# An antibody Fv against a YCII-related protein

The target is a YCII-related domain-containing protein from the Terrabacteria group, and the sequence shown may be just one domain of it. Its site is mostly helical and mixes charged side chains with nonpolar patches.

Target sequence: MALFAVAITFVEDEERRLKVRPTHREYLQTLLDAGKLHESGPYTDDSGALLIYDAENEAEVKEIVANDPYTAGGVIGDTTIKEWNVVFSRMKG

Starting Fv: VH: EVQLVESGGDLVKPGGSLKLSCAASGFSFNIYWMSWVRQTPDKRLEWVATINRNGSKIYYPDTVKGRFTISRDNAKNTLYLQMSSLKSEDTAMYYCTRGGIGPPNEILGLQYWGQGTSVTVSS VL: NIMMTQSPSSLAVSAGEKVTMNCKSSQSLLDDLFEKNALAWYQQKPGQSPKLLIYWASNRASGVPDRFTGSGSGTDFTLTISSVQTEDLAVYYCHQGYIPSDVTFGGGTKLEIK

Structure prediction before any mutation:
């Protein structure tokens, strides 16, 4: 298992994003309960979000992103996926 | 790679019981919705059962409700279909399918199907 | 229950010809939240399991050739093969998954190549 940092940007359609967001958050709760989501949240300027996934490989992360309600809802602009090695952490992982 | 391998199909008499298994590999089984779909001899496809990641949501069509039970063992990466009170119209090839992880993809766009296991209900 | 009706039940064409087949649902499949139709198309070649071609009415699945196009909305949907190849010999099924408690497939369209 490895940690992956996924950064997404939001398209300029806040109304649509807010309409899909409850479903997106329920999706993330399911992944959190399954041990696949480490943590996540939108940036404070609402330009996008950072999501940290616990996955076997990048292919699995791509599946998780593809199945995110935000993807089907058309609210995601750009996505970057980087495998992440946590060296310093204050949060209990 | 993603693989789904069904087993347990057999010839049984009406009123009998049978348990199908589907061994999953190549993906994180415990986050996906899973379904059984059957194909009858006339080549029609019929949805049989659906289960979410942890079994908290389970759905059946009326044709099998009360006779079939879908279940999963996430520690063994295995999906099951327990069939009872079998009828001749239950004769089919039974496919295990992988749904999505969450809305809107739970049960639509079934990308992965097993090879199927054959069930024949005949006197 | 949402009923799915496919037409025609079968057809035969020559390689290179354009093929259109239809799928009609008894209720709208348009999901208000995602603004997408809960409709998929599958190809089943002889002796094989079904293979996903199209999801959300018009999205081509990975690895599916460009000659396959899904279209339509609401209750009326079309699968088009722009230039049929000999390997397209199959039965084609539409599939609705509007809600998890009511999942149905069309009766299929058998495509033969002359």

One side of the site runs from Arg16 to Lys36, and the other from Glu60 to Gly73. Binder residues are marked VH or VL, and unmarked residues belong to the target. Numbering is sequential along each chain and follows no antibody scheme.

All structures and binding effects here are computed, not measured, and may be mistaken. Each mutant is compared with the parent sequence, meaning the best design up to that point.

## CDR-H3 and the target helices

What happens when VH Glu106Leu replaces a charge in CDR-H3 with a hydrocarbon?

Prediction: The substitution is predicted to improve binding, and this mutant becomes the parent sequence. Neither side chain touches the target steadily, so any effect is probably indirect. Elsewhere, VH Leu108 gains packing against Asn67, VL Trp56 against Ala72 and VH Ser28 against Lys36, while VH Pro104 leaves Ala72. Removing an acid may help the loop settle against a target with several acids of its own.

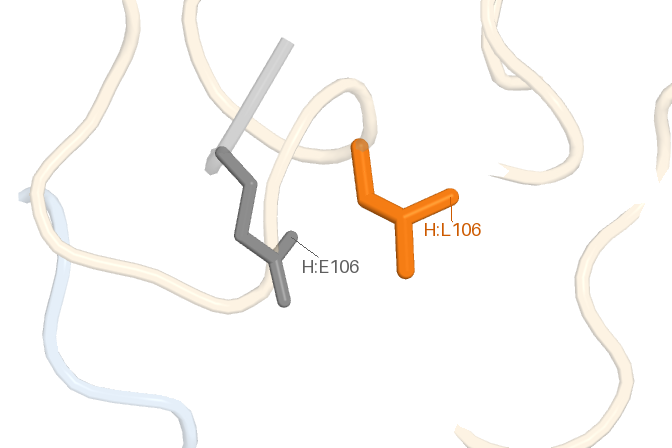
VH Glu106Leu, with the old binder overlaid on the new pose and no target residue near enough to draw; close-ups show the old side chain in gray, the new in orange and target residues in blue. Throughout, dashed lines are the polar contacts of just the one model drawn; the text goes by what most predictions agree on, which may be fewer bonds.

How does the same loop respond to an aromatic ring, in VH Gly102Tyr?

Prediction: Predicted binding is essentially unchanged, and the parent sequence stays. Glycine only grazes Tyr27, whereas tyrosine lies against Thr23, Glu26 and Tyr27 and hydrogen-bonds to Glu26. The new contacts bring no net gain, perhaps because the loop pays for them by giving up glycine's backbone freedom.

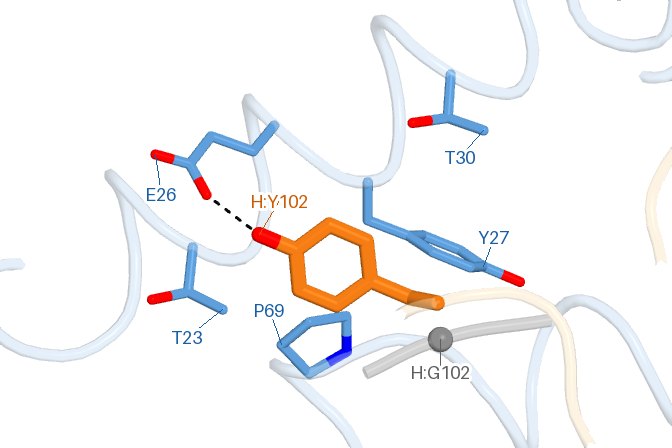
VH Gly102Tyr with target Thr23, Glu26, Tyr27, Thr30 and Pro69.

## The heavy and light loops around the site

What does shifting a methyl branch do in CDR-H1, with VH Ile31Leu?

Prediction: Predicted affinity stays about level, so isoleucine is retained. Isoleucine rests against target Leu31 and Lys36, while leucine keeps only Lys36, and VH Ser28 stops packing on that lysine. Either hydrocarbon seems adequate beside the lysine's nonpolar stem.

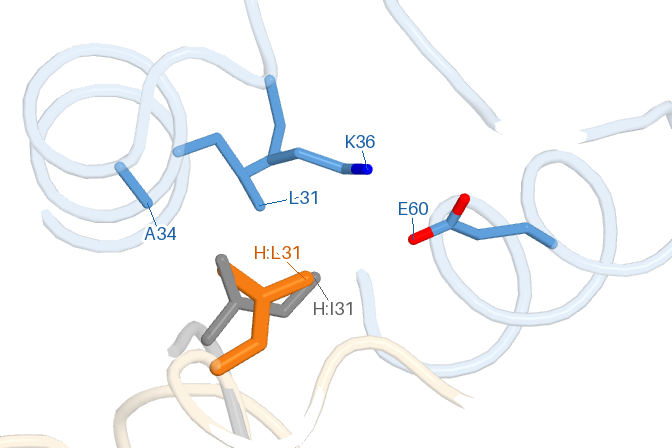
VH Ile31Leu with target Leu31, Ala34, Lys36 and Glu60.

Over in CDR-L1, what follows from VL Leu33Arg?

Prediction: The mutant is about as likely to bind, by the model, and is not adopted. Leucine packs against Lys19, Val20 and Thr23 and makes a backbone hydrogen bond to Arg16. Arginine loses that bond and only brushes the three residues. VL Phe34 picks up Val20 and VH Pro103 picks up Tyr27, which may compensate, although VH Ser28 and VH Ile31 each lose some packing.

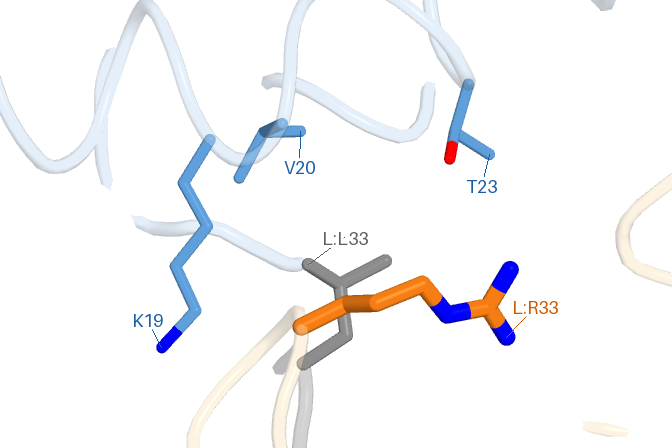
VL Leu33Arg with target Lys19, Val20 and Thr23.

What is the effect of removing a CDR-H1 side chain with VH Tyr32Gly?

Prediction: Predicted affinity decreases, and tyrosine stays. The tyrosine hydrogen-bonds to Glu63, whereas glycine makes no lasting contact. CDR-H3 finds new packing on Glu63 and Pro69, but the neighbouring VH Ser28 and VH Ile31 lose some. The ring probably both positions a hydrogen-bond donor and supports its own loop.

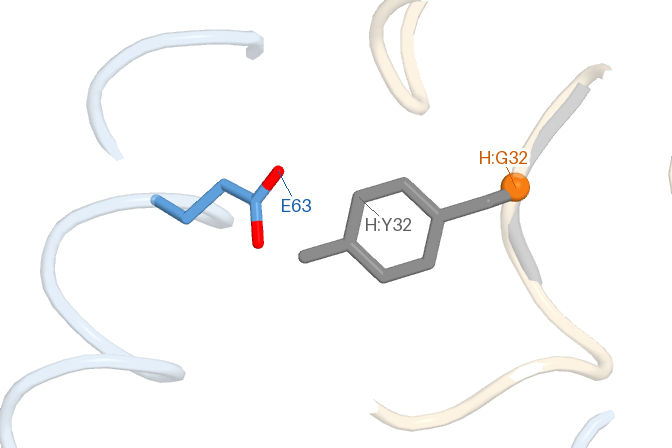
VH Tyr32Gly with target Glu63.

What about a branched side chain early in CDR-H3, as in VH Gly100Ile?

Prediction: This substitution is predicted to impair binding and is set aside. Both residues make only glancing contact with Asn67, so the contacts do not explain the loss. Glycine may allow a backbone shape or a tight fit that isoleucine cannot.

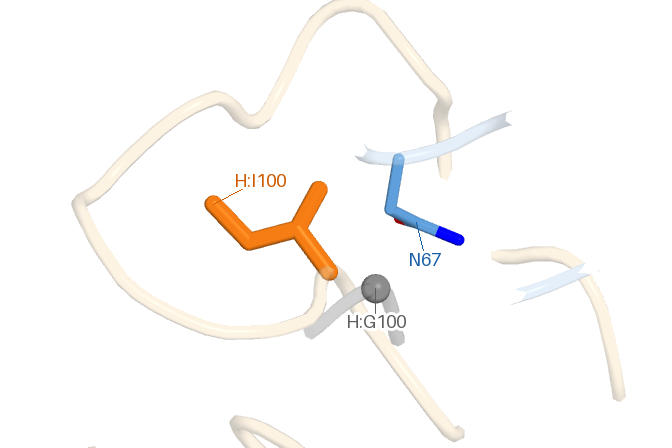
VH Gly100Ile with target Asn67.

How does a small polar residue fare in CDR-L1, with VL Leu33Ser?

Prediction: Predicted binding is sharply reduced, so leucine remains. Serine just skims Lys19, giving up leucine's packing on Lys19, Val20 and Thr23 and the backbone bond to Arg16. VL Phe34 again moves onto Val20. Since arginine also loosens these contacts at no evident cost, lost packing cannot be the whole explanation. A long side chain may shelter this patch in a way serine cannot.

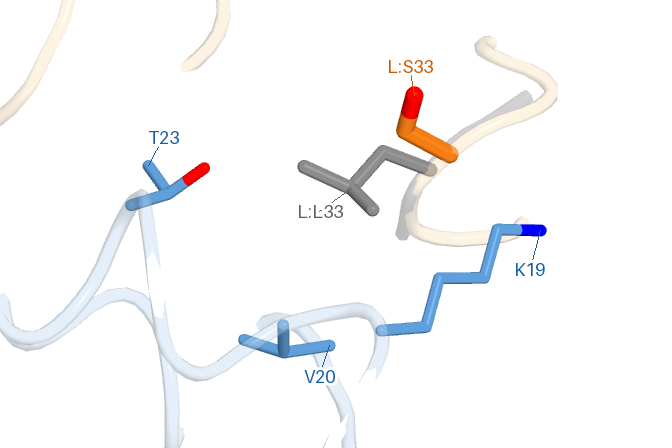
VL Leu33Ser with target Lys19, Val20 and Thr23.

What does VH Asn105Tyr do in the middle of CDR-H3?

Prediction: Predicted affinity increases, and the new parent sequence carries this tyrosine along with VH Leu106. Neither asparagine nor tyrosine holds a steady contact with the target. However, VH Pro103 gains packing on Thr23 and Tyr27, and VH Leu108 on Ala66, while VH Ser28 and VH Ile31 give up some. The ring may favor a loop shape that presents its neighbours better.

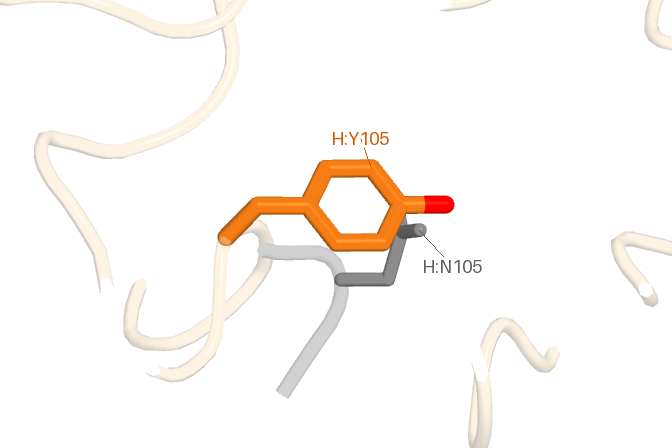
VH Asn105Tyr, with the old binder overlaid on the new pose and no target residue near enough to draw.

## CDR-L1 and the start of CDR-H3

What comes of trading an aromatic for an aliphatic side chain in VL Phe34Ile?

Prediction: The mutant is much less likely to bind, by the model, and phenylalanine is kept. The ring covers Pro69, Ala72 and Gly73. Isoleucine retains the latter two and the backbone bond to Arg16, but misses Pro69. VH Leu106 moves onto that proline, while VH Ile107 loses Asn67 and Ala72. A broad, flat ring appears to suit this patch of small residues.

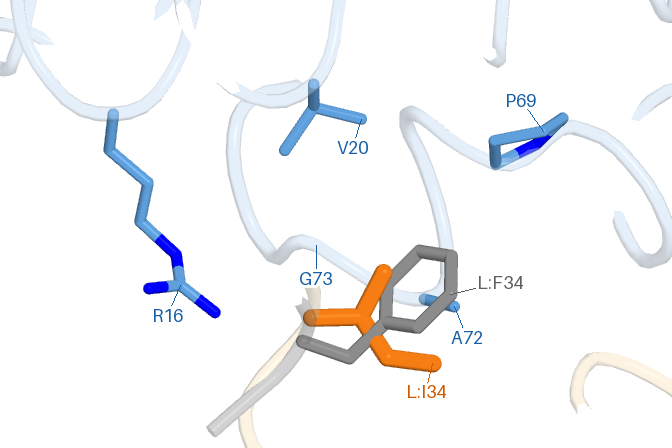
VL Phe34Ile with target Arg16, Val20, Pro69, Ala72 and Gly73.

And if the branch sits farther from the backbone than in isoleucine, with VH Gly100Leu?

Prediction: Predicted affinity falls steeply, so glycine stays. Like glycine, leucine hardly meets Asn67. Farther along the loop, VH Ile107 loses Asn67 and Ala72 and VH Leu108 loses Ala66, although CDR-H1 regains some packing. Taken with the isoleucine mutant, this suggests that bulk here interferes with the loop's preferred shape.

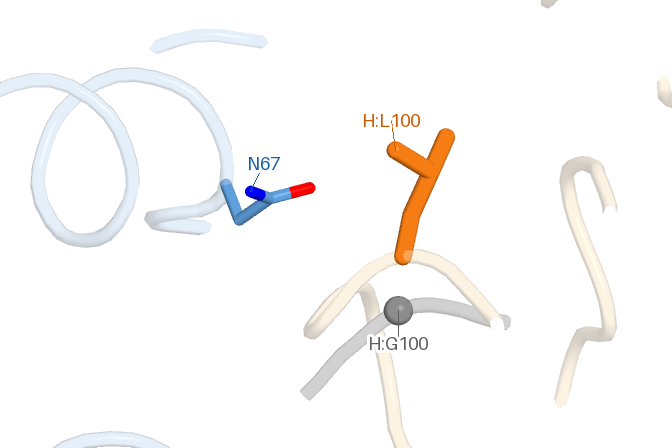
VH Gly100Leu with target Asn67.

What happens when VL Asp32Asn turns an acid into an amide?

Prediction: Predicted binding is reduced, and aspartate is retained. Both residues make a backbone hydrogen bond with Lys19, but in the mutant VL Phe34 loses its backbone bond to Arg16. The negative charge may steady CDR-L1 or complement these two basic target residues, even without a salt bridge of its own.

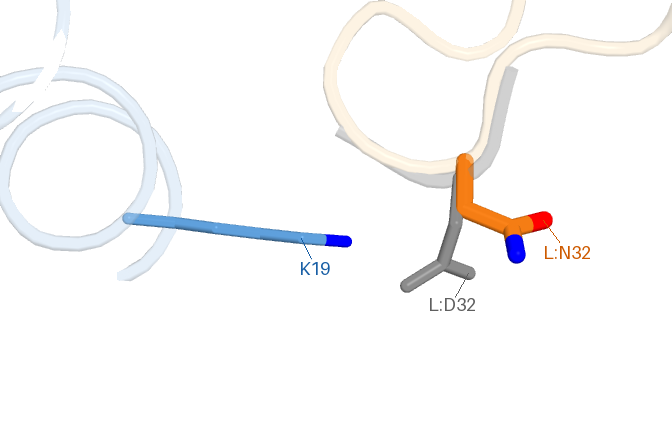
VL Asp32Asn with target Lys19.

At the base of CDR-H3, what results from VH Arg98Pro?

Prediction: The substitution is predicted to impair binding and is not kept. Arginine forms a salt bridge with Glu63, while proline has no stable contact. VH Gln111 takes up a hydrogen bond to Glu63, VH Pro103 shifts from Thr23 to Thr30, and VH Pro104 meets Pro69. The neutral bond probably cannot replace the charge pair, and proline may also constrain the backbone.

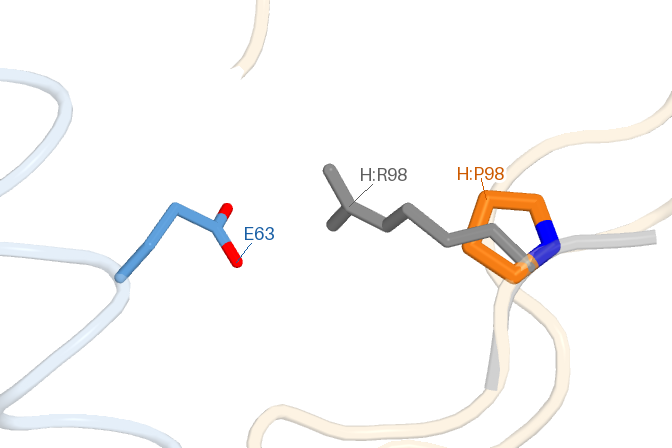
VH Arg98Pro with target Glu63.

How does CDR-L1 respond to a larger hydrophobic residue, in VL Leu33Phe?

Prediction: Predicted affinity decreases greatly, and leucine stays. The ring keeps Lys19 and Val20 but loses Thr23. VH Pro103 also leaves Thr23 and VH Ile107 leaves Asn67 and Ala72, though CDR-H1 gains contacts. Across leucine, arginine, serine and phenylalanine, the likeliest reading is that this position needs length with some flexibility, and that a rigid ring unsettles CDR-H3.

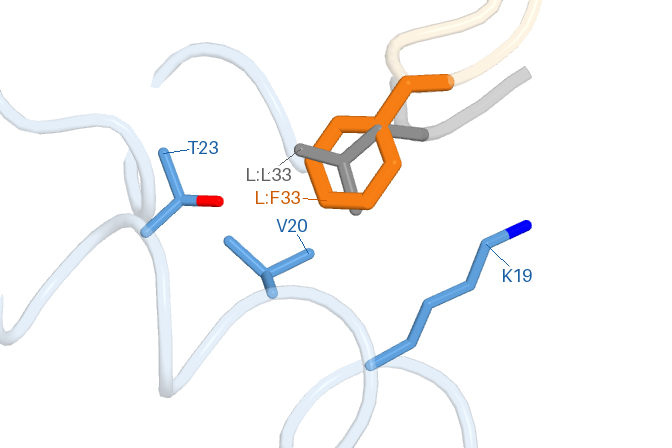
VL Leu33Phe with target Lys19, Val20 and Thr23.

## The VH loops along Glu60 to Asn67 and beside Lys36

What does a positive charge do late in CDR-H3, with VH Leu108Lys?

Prediction: Predicted binding is greatly reduced, so the parent sequence stands. Leucine lies against Ala66, whereas lysine hydrogen-bonds to that residue's backbone. VH Pro103 loses Thr23 and Tyr27 and VH Ile107 loses Asn67, while VH Tyr105 and VL Phe34 come onto Thr23. One polar bond seems a poor exchange for nonpolar packing that helps seat the loop.

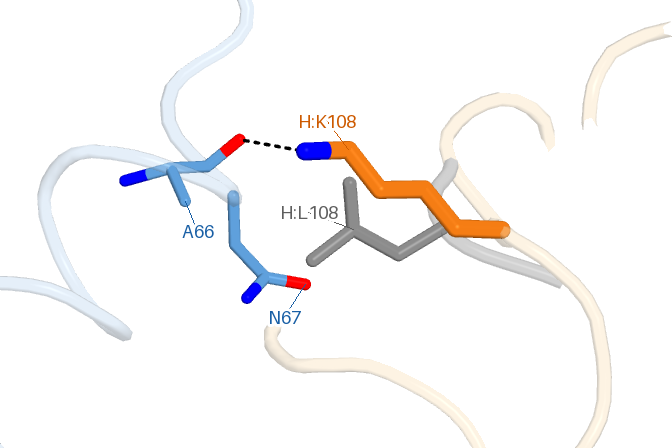
VH Leu108Lys with target Ala66 and Asn67.

In CDR-H1, what follows when VH Ser28His swaps a hydroxyl for an imidazole?

Prediction: The mutant is less likely to bind, by the model, and serine remains. Serine hydrogen-bonds to both Lys36 and Glu60, while histidine merely leans on Lys36. A small hydroxyl can both donate and accept, which probably suits these oppositely charged partners.

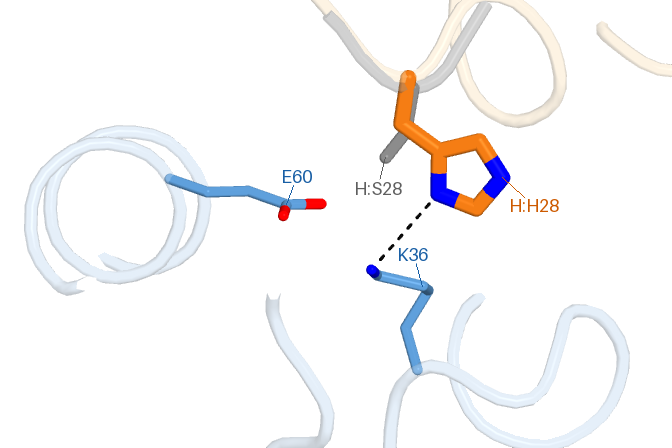
VH Ser28His with target Lys36 and Glu60.

What about a shorter hydrophobic side chain in CDR-H3, as in VH Leu108Val?

Prediction: Predicted affinity decreases, and leucine is kept. Valine loses the packing on Ala66 and finds no other steady partner, and VH Pro103 slips off Thr23. Together with the lysine mutant, this suggests that the position needs both reach and a nonpolar tip.

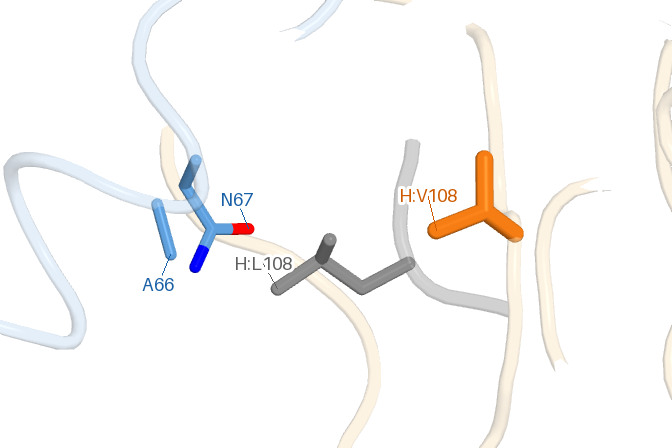
VH Leu108Val with target Ala66 and Asn67.

How does a charged donor compare with a neutral one in VH Tyr32Arg?

Prediction: This substitution is predicted to impair binding, so tyrosine stays. The hydrogen bond to Glu63 becomes a salt bridge, but VH Pro103 loses Thr23 and Tyr27. Glu63 already pairs with VH Arg98, so a second positive charge may add little. With glycine also disfavored, the ring itself probably matters.

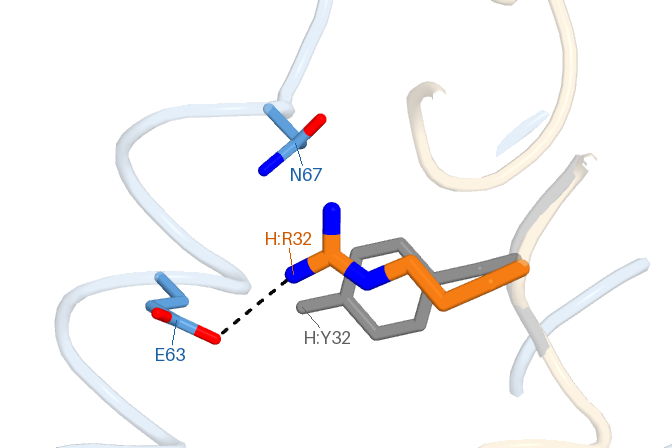
VH Tyr32Arg with target Glu63 and Asn67.

What happens one residue earlier, with VH Ile31Arg?

Prediction: The mutant is far less likely to bind, by the model, and is not adopted. Isoleucine packs against Lys36, but the arginine mutant cannot be placed reliably on the target, so its contacts are unknown. Repulsion from that lysine is a plausible cause and fits the tolerance of neutral leucine.

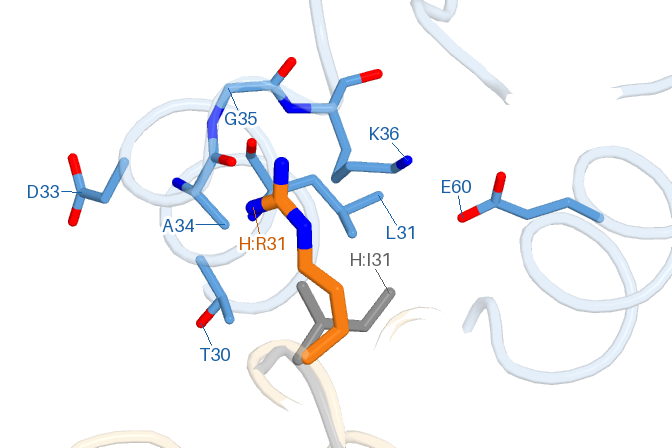
VH Ile31Arg, overlaid on the parent's pose, with target Thr30, Leu31, Asp33, Ala34, Gly35, Lys36 and Glu60.

## What the target asks of a binder

The best design carries VH Glu106Leu and VH Asn105Tyr. Its predicted binding is much better than that of the starting Fv, although confidence in the modelled interface is only moderate.

Best design: VH: EVQLVESGGDLVKPGGSLKLSCAASGFSFNIYWMSWVRQTPDKRLEWVATINRNGSKIYYPDTVKGRFTISRDNAKNTLYLQMSSLKSEDTAMYYCTRGGIGPPYLILGLQYWGQGTSVTVSS VL: NIMMTQSPSSLAVSAGEKVTMNCKSSQSLLDDLFEKNALAWYQQKPGQSPKLLIYWASNRASGVPDRFTGSGSGTDFTLTISSVQTEDLAVYYCHQGYIPSDVTFGGGTKLEIK

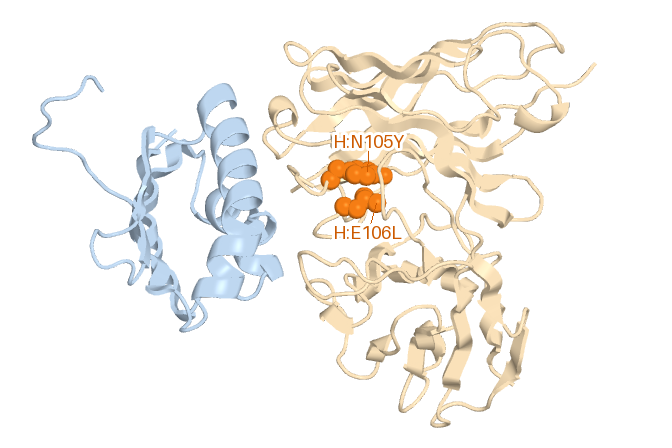
The whole final complex, with the target in pale blue, the binder in pale orange and side chains that differ from the start as orange spheres.

In CDR-H3, the predictions favor nonpolar packing across the helices: VH Ile101 on Tyr27, Ile64 and Asn67, VH Pro103 on Thr23, Glu26 and Tyr27, and VH Ile107 on Asn67 and Ala72, though none of these three is varied here. They favor leucine at VH 108 against Ala66, and glycine at VH 100. Tyrosine at VH 105 and leucine at VH 106 appear to help indirectly.

In CDR-L1, they favor an aromatic ring at VL 34 over Pro69, Ala72 and Gly73, and leucine at VL 33 beside Lys19, Val20 and Thr23, with arginine tolerated. Acids face the basic residues: VL Asp32 lies by Lys19, and VL Glu35, which is not varied, pairs with Arg16.

Elsewhere in VH, the predictions favor Arg98 and Tyr32 as partners for target Glu63, serine at VH 28 for Lys36 and Glu60, and isoleucine or leucine at VH 31. They disfavor bulk at VH 100, serine or phenylalanine at VL 33, shortened side chains at VL 34, VH 32 and VH 108, and positive charges at VH 31, 32 and 108. Above all, they favor keeping the loops seated together over adding an isolated contact.